# Side-chain changes at an antibody interface with YopX

The target is the YopX protein of Nekkelsvirus: MKKQVIILSTDSGDWEGMYINGKLIDEGHTLGEGNNKIYLLEQSEIHGFNSGDVEFKELTESDSENVANYGCMLDSISDYIDAYTS

The starting antibody Fv, with its heavy chain (HC) and light chain (LC) each numbered sequentially, is: VH: QVQLVQSGAEVKKPGASVKVSCKASGYTFTTYNINWVRQATGQGLEWMGGMNPNSGATGYAQKFQGRVTMTTNTAISTAYMELSSLRSEDTAVYYCVRSEKRGPRRIFSVIFYPWGQGTLVTVSS VL: QSVLTQPPSASGTPGQRVTISCSGSSSNIGRHAVSWYQQLPGTAPKLLIYSDDLRPSGVPDRFSGSKSGTSASLAIGGLQSEDEADYYCAALDSSLGNAAVFGGGTRLTVL

Predicted complex (target, then binder):
């Protein structure tokens, strides 16, 4: 079964989460300690996704404010008010 | 290939301490957490705690708070677990295991992969 | 006993479908993702399912996971003799400071 991978960032870009099929797998200020190419290679080996399965998205301003106030990313993409606009 | 290799079996007397090492290879050591899980003979799995090698942050199960210390040496990609004041019920196989990292200050994931081969610690008088 | 409750044993014959339950509470399964582990005799555990229903690379699709409310289930279809193992569920528990907790384990016998 094909996995949908979304790298979701706050609108300021200083907090990121990796979601697989809408579920939060990992989060932090920068995924992979800023080495995102190596990070995605390592994660793809574990989770079995391809480059075509990965999308980068940015949270809306209001959901970014909620993440900032809450102190972490939400556990499911469906828990956000809007999530992202694309 | 991602691998965790642990130090060899230990025999200890009650009241002693044990320190188990776990050498990681095949991945970026500081971008994932290291956890320790033990299993007494014929028993289930018991999470002891975990740590973030980059920040040094730790989280210990309440049962082990005060007796366990988890550390790393990032220069050699090695994690350590030290358990003090050993008792006979501490006899178990001790596993190190990598997990996903969900922020700098706490352990957030039960995605445990890969596991070390285990280290048998026997506590007997 | 275990914060997460599993039946201590399960059995089936080759080709059958077997399910293993994992019962928890609102502080663990009800709000946190569930992983499942297979432990063959004399070996370390192996990740089988994560995030309730996802399989890591290399785990065959006859293994599946699901979650409803505060309970999770592992299903093994097309049962094979090599599936004889111990199976553990795991989740974080918010009432324990987000500590990881395991179920007590289920020993699966293939007859």
């Amino acid at each position: 079964m094909k996995k949908q991978v979304i790298i979701l960032s706050t609108d300021s870009g200083d907090w990121e989460g990796m979601y697989i099929n809408g579920k939060l797998i990992d989060e932090g200020h920068t995924l992979g300690e800023g080495n995102n190419k190596i990070y995605l290679l390592e994660q793809s080996e574990i989770h079995g996704f391809n480059s075509g399965d990965v999308e980068f998205k940015e949270l809306t301003e209001s959901d970014s404010e909620n993440v900032a106030n809450y102190g972490c990313m939400l556990d499911s993409i469906s828990d956000y008010i809007d999530a992202y606009t694309s | 290939q991602v691998q965790l290799v642990q130090s060899g079996a230990e025999v200890k007397k009650p009241g002693a301490s044990v320190k188990v090492s776990c050498k990681a290879s095949g991945y970026t050591f500081t971008t994932y957490n290291i956890n320790w899980v033990r299993q007494a003979t014929g028993q289930g799995l018991e999470w002891m705690g975990g740590m973030n090698p980059n920040s040094g942050a730790t989280g210990y199960a309440q049962k082990f708070q005060g007796r366990v210390t988890m550390t790393t040496n990032t220069a050699i990609s090695t994690a350590y677990m030290e358990l003090s004041s050993l008792r006979s019920e501490d006899t178990a196989v001790y596993y190190c295991v990598r997990s996903e990292k969900r922020g700098p200050r706490r352990i957030f994931s039960v995605i445990f992969y890969p596991w070390g081969q285990g280290t048998l610690v026997t506590v007997s008088s | 006993q275990s914060v997460l409750t599993q039946p201590p044993s399960a059995s089936g014959t080759p080709g059958q479908r077997v399910t293993i339950s994992c019962s928890g509470s609102s502080s663990n399964i009800g709000r946190h993702a569930v992983s499942w582990y297979q432990q063959l005799p004399g070996t370390a555990p192996k990740l089988l399912i994560y995030s309730d229903d996802l399989r890591p690379s290399g785990v065959p699709d006859r293994f599946s996971g699901s979650k409803s409310g505060t309970s999770a289930s592992l299903a093994i279809g097309g049962l094979q003799s090599e599936d004889e193992a111990d199976y553990y569920c795991a989740a974080l528990d918010s009432s324990l400071g987000n500590a990881a907790v395991f179920g007590g384990g289920t020993r699966l016998t293939v007859l």

Nothing here has been measured, and all structures and effects on binding are a model's predictions.

## Heavy-chain contacts with the target helix

In the first trial, the predicted effect of HC Y113R on binding is severely detrimental. The CDR-H3 tyrosine rests against target I46, whereas the arginine variant cannot be placed reliably on the target. A charged side chain is probably a poor substitute for an aromatic ring at this hydrophobic site.

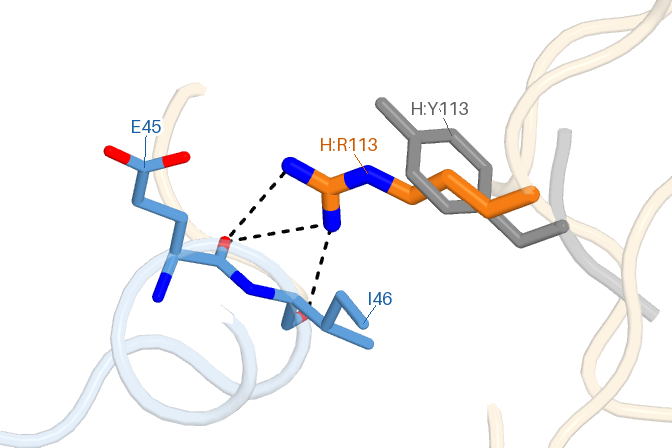
HC Y113R near target E45 and I46, with the old side chain gray, the new one orange and target residues blue. Dashes in these pictures mark polar contacts in a single prediction; only those that persist from model to model count as bonds in the text.

For the HC T28E variant, predicted binding deteriorates. The CDR-H1 threonine hydrogen-bonds to target E42 through both backbone and side chain. Glutamate keeps only the backbone bond, and its negative charge may also repel that acidic partner.

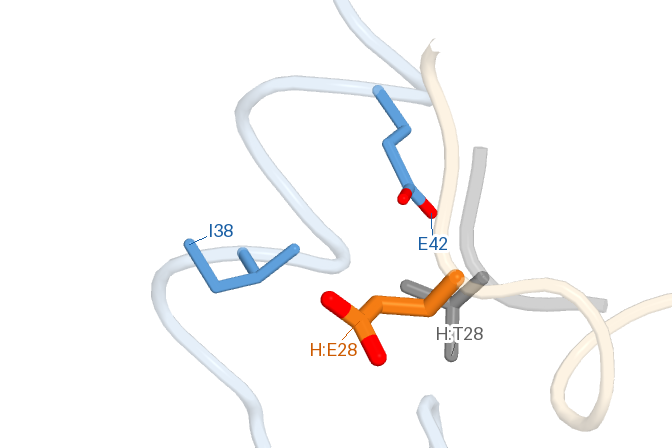
HC T28E beside target I38 and E42.

## CDR-H3 and the acidic surface

The HC R102Y variant is expected to bind about as well as the running best, still the starting design. A salt bridge to target D75 gives way to packing against target I25 and D26, while HC T30 gains a hydrogen bond to target E33 and HC R105 meets target Y70. These gains may offset the loss, but the change is not retained.

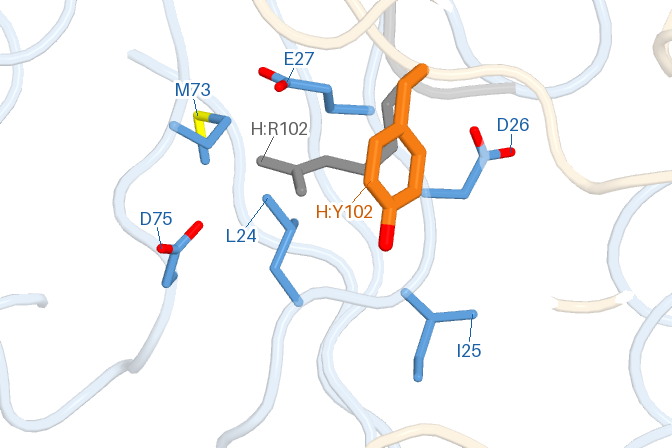
HC R102Y with target I25, D26 and D75.

The HC G103R variant is modelled to engage the target less strongly than the running best. Glycine only grazes target E27, while arginine lies against both E27 and C72. However, HC K101 loses its backbone hydrogen bond to target D26, suggesting that the added bulk displaces the loop.

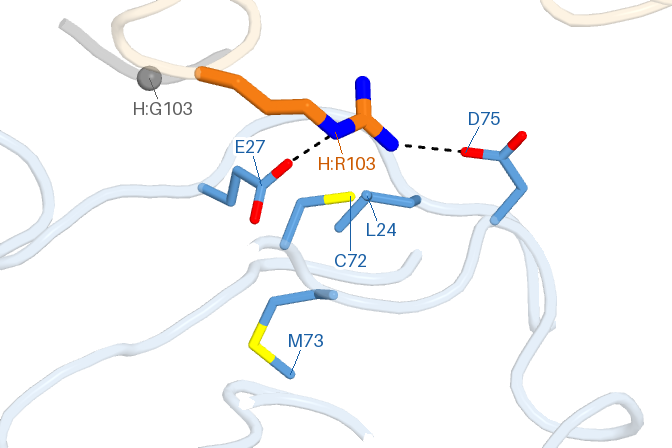
HC G103R with target E27, C72 and their neighbors.

## The light-chain face and neighboring heavy-chain loops

Consider next HC Y32H + LC Y50T. The pair is predicted to hurt binding greatly. In the running best, HC Y32 packs against and hydrogen-bonds to target E42, while the framework residue LC Y50 contacts target I25 and hydrogen-bonds to target H47, against which it also packs. The variant yields no dependable complex. Shorter side chains may fail to reach these partners, though the two effects cannot be separated.

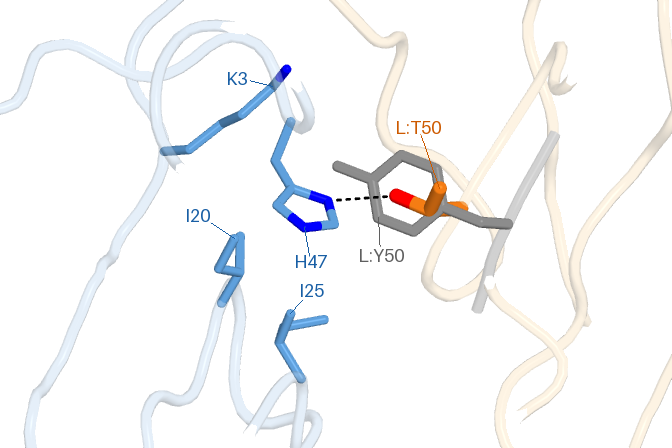
LC Y50T among target K3, I20, I25 and H47.

The computed effect of HC I111Y + LC L54I is strongly unfavorable. HC I111 originally sits against target I25, and LC L54 against target I20 and N21, but the variant's binding arrangement is uncertain. These packing sites may be sensitive to shape, and either the larger ring or the shifted branch could be responsible.

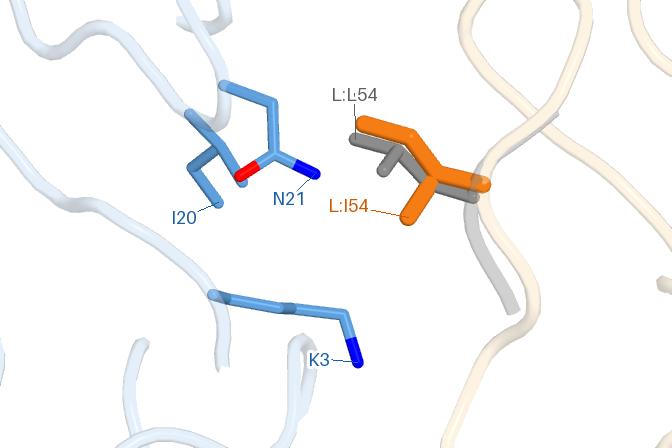
LC L54I near target K3, I20 and N21.

For HC R102K + LC D53H, predicted binding deteriorates sharply. The original residues form salt bridges with target D75 and K23, respectively, and the variant has no trustworthy placement. Lysine preserves the positive charge while histidine removes the negative one, making the light-chain change a plausible but unproven cause.

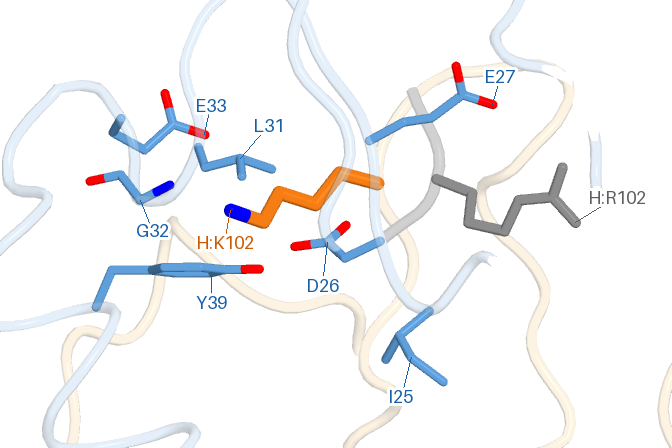
HC R102K, laid onto the earlier design's pose, with target I25, D26, E27 and E33.

The LC A33R variant is expected to bind more avidly than the running best. The CDR-L1 alanine makes no lasting contact, whereas arginine lies along target K23 and hydrogen-bonds to target S76 and the backbone of target D75. Its reach and hydrogen-bond donors apparently outweigh the nearby positive charge of target K23. The change is carried forward.

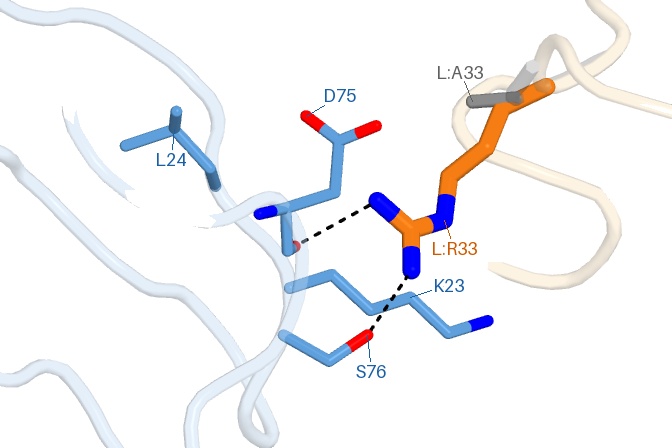
LC A33R with target K23, L24, D75 and S76.

## Heavy-chain loops along the target's strand and loops

The HC P104L variant is predicted to engage the target less strongly than the new running best. Both proline and leucine contact target W15, and HC K101 even gains a salt bridge to target E33. The contacts do not explain the decline, although proline's rigidity may help to shape CDR-H3.

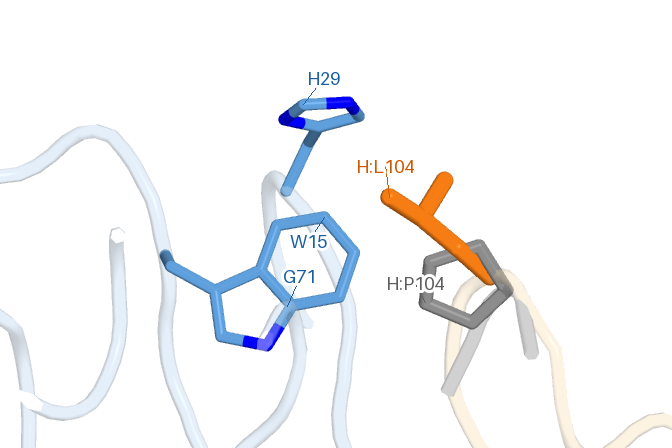
HC P104L near target W15, H29 and G71.

The next trial concerns HC E100F + HC G103I. Together they greatly impair modelled binding. Phenylalanine packs against target I25, D26, Q43 and H47, but cannot reproduce the glutamate's hydrogen bonds to the latter two. HC G103, which in the running best makes a backbone hydrogen bond to target E27, becomes an isoleucine that scarcely meets it. Despite some new contacts elsewhere, HC T28 also loses its bonds to target E42. Added packing seems a poor exchange for these polar interactions, though neither change is isolated.

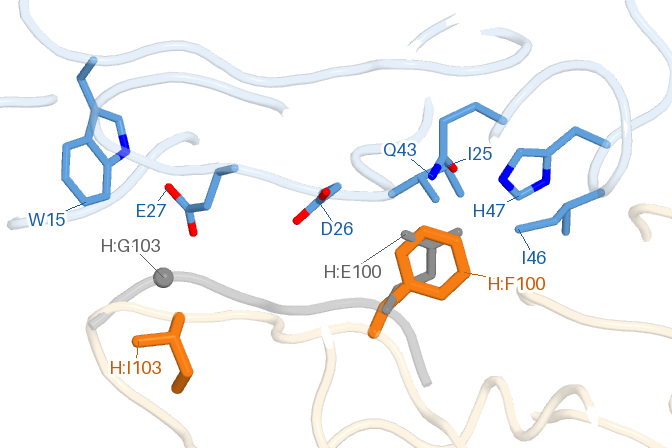
HC E100F + HC G103I with target I25, D26, E27, Q43 and H47.

The predicted effect of HC T31S + HC P53L is favorable. Serine only brushes target G32 and E33, against which threonine packs, and HC position 53 in CDR-H2 has no stable target contact as either residue. Elsewhere, HC K101 gains a salt bridge to target D26 and a backbone-to-backbone hydrogen bond with target E27, HC E100 settles against target D26, and LC L54 leaves target N21. The benefit may therefore be indirect, through better seating of CDR-H3. Neither change can be credited alone, and both join LC A33R in the running best.

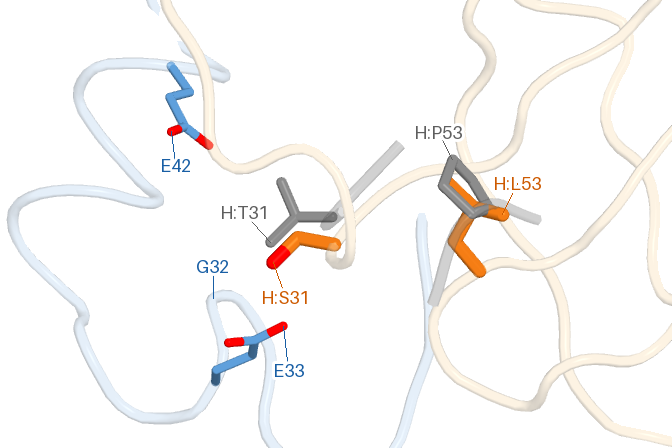
HC T31S + HC P53L with target G32, E33 and E42.

## The base of CDR-H3

For HC E100I + HC R102Y, expected binding falls steeply. Isoleucine maintains packing with target I25 and D26 but forfeits the hydrogen bonds to target Q43 and H47. Tyrosine contacts target I25 in place of the arginine's packing with target L24 and salt bridges to target E27 and D75. Since HC R102Y alone is neutral in the starting design, suspicion falls on HC E100I, although the arginine is more extensively engaged in this background.

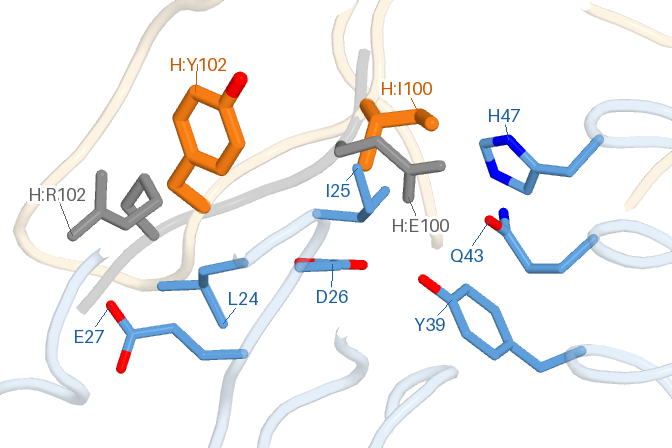
HC E100I + HC R102Y with target L24, I25, D26, E27, Q43 and H47.

The HC Y113L variant is expected to bind less avidly than the running best. Leucine still meets target I46, now joined by HC R98, but LC P56 loses that contact and HC Y27 parts from target E42. Taken with the arginine variant, this suggests that hydrophobicity preserves the local contact while tyrosine's broad ring better supports the surrounding fit.

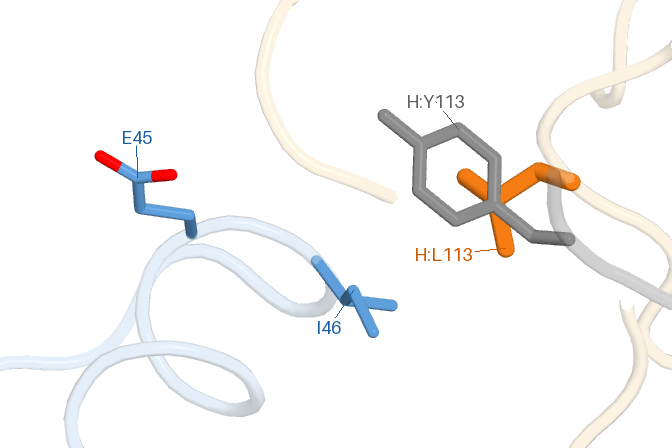
HC Y113L beside target E45 and I46.

The HC E100L variant is modelled to engage the target far less strongly than the running best. Leucine contacts target I46, abandoning the packing with target I25 and D26 and the hydrogen bonds to target Q43 and H47. HC K101 also loses its backbone bond and salt bridge to target D26, and a new bond from HC Y32 to target Q43 does not compensate. This single change supports the inference that glutamate's hydrogen bonds anchor the loop, despite the like charge of target D26 nearby.

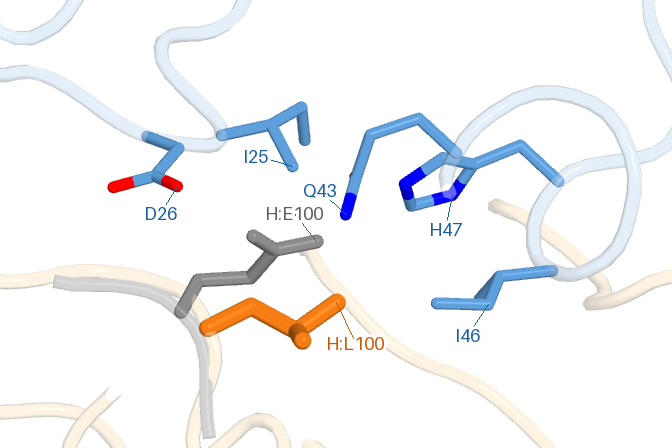
HC E100L among target I25, D26, Q43, I46 and H47.

Consider HC K101A + HC I111M. The pair is predicted to weaken binding greatly. Alanine hardly reaches target D26, and the lysine's salt bridge there disappears along with its backbone bonds to target D26 and E27. Methionine lies against target H47 instead of I25. The light chain gains salt bridges, but HC Y27 and HC T28 release target E42. Weaker attachment to the target strand is a plausible cause, to which either change could contribute.

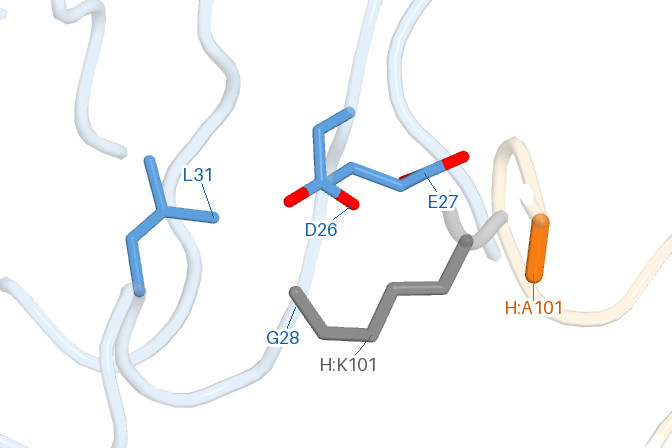
HC K101A with target D26, E27, G28 and L31.

## The interface as a whole

The best design carries HC T31S + HC P53L + LC A33R and is predicted to bind far better than the start, with a confidently modelled interface: VH: QVQLVQSGAEVKKPGASVKVSCKASGYTFTSYNINWVRQATGQGLEWMGGMNLNSGATGYAQKFQGRVTMTTNTAISTAYMELSSLRSEDTAVYYCVRSEKRGPRRIFSVIFYPWGQGTLVTVSS VL: QSVLTQPPSASGTPGQRVTISCSGSSSNIGRHRVSWYQQLPGTAPKLLIYSDDLRPSGVPDRFSGSKSGTSASLAIGGLQSEDEADYYCAALDSSLGNAAVFGGGTRLTVL

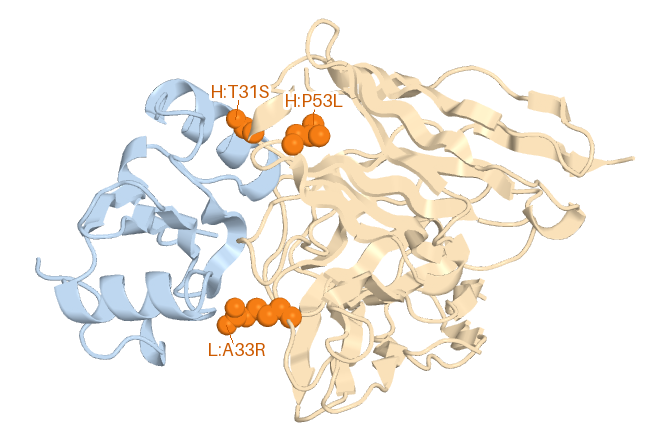
The whole final complex, with the target pale blue, the binder pale orange and the side chains of HC T31S, HC P53L and LC A33R as orange spheres.

The predictions favor a CDR-H3 that pairs a polar anchor with basic side chains. Glutamate at HC 100 bonds to target Q43 and H47, while HC K101, R102 and R106 meet the target's acidic D26, E27 and D75. Glycine at HC 103 and proline at HC 104 are preferred to the larger replacements tried. Along the target helix, the favored residues are threonine at HC 28, facing target E42, and tyrosine at HC 113, facing target I46. Arginine at LC 33 extends the interface to target D75 and S76, and HC S31 and HC L53 are favored as a pair.

Paired changes also argue, less directly, for keeping the tyrosines at HC 32 and LC 50, the aliphatic HC I111 and LC L54, and the acidic LC D53 opposite target K23. The predictions disfavor an acid at HC 28 and, more strongly, arginine at HC 113 or a hydrophobic replacement at HC 100.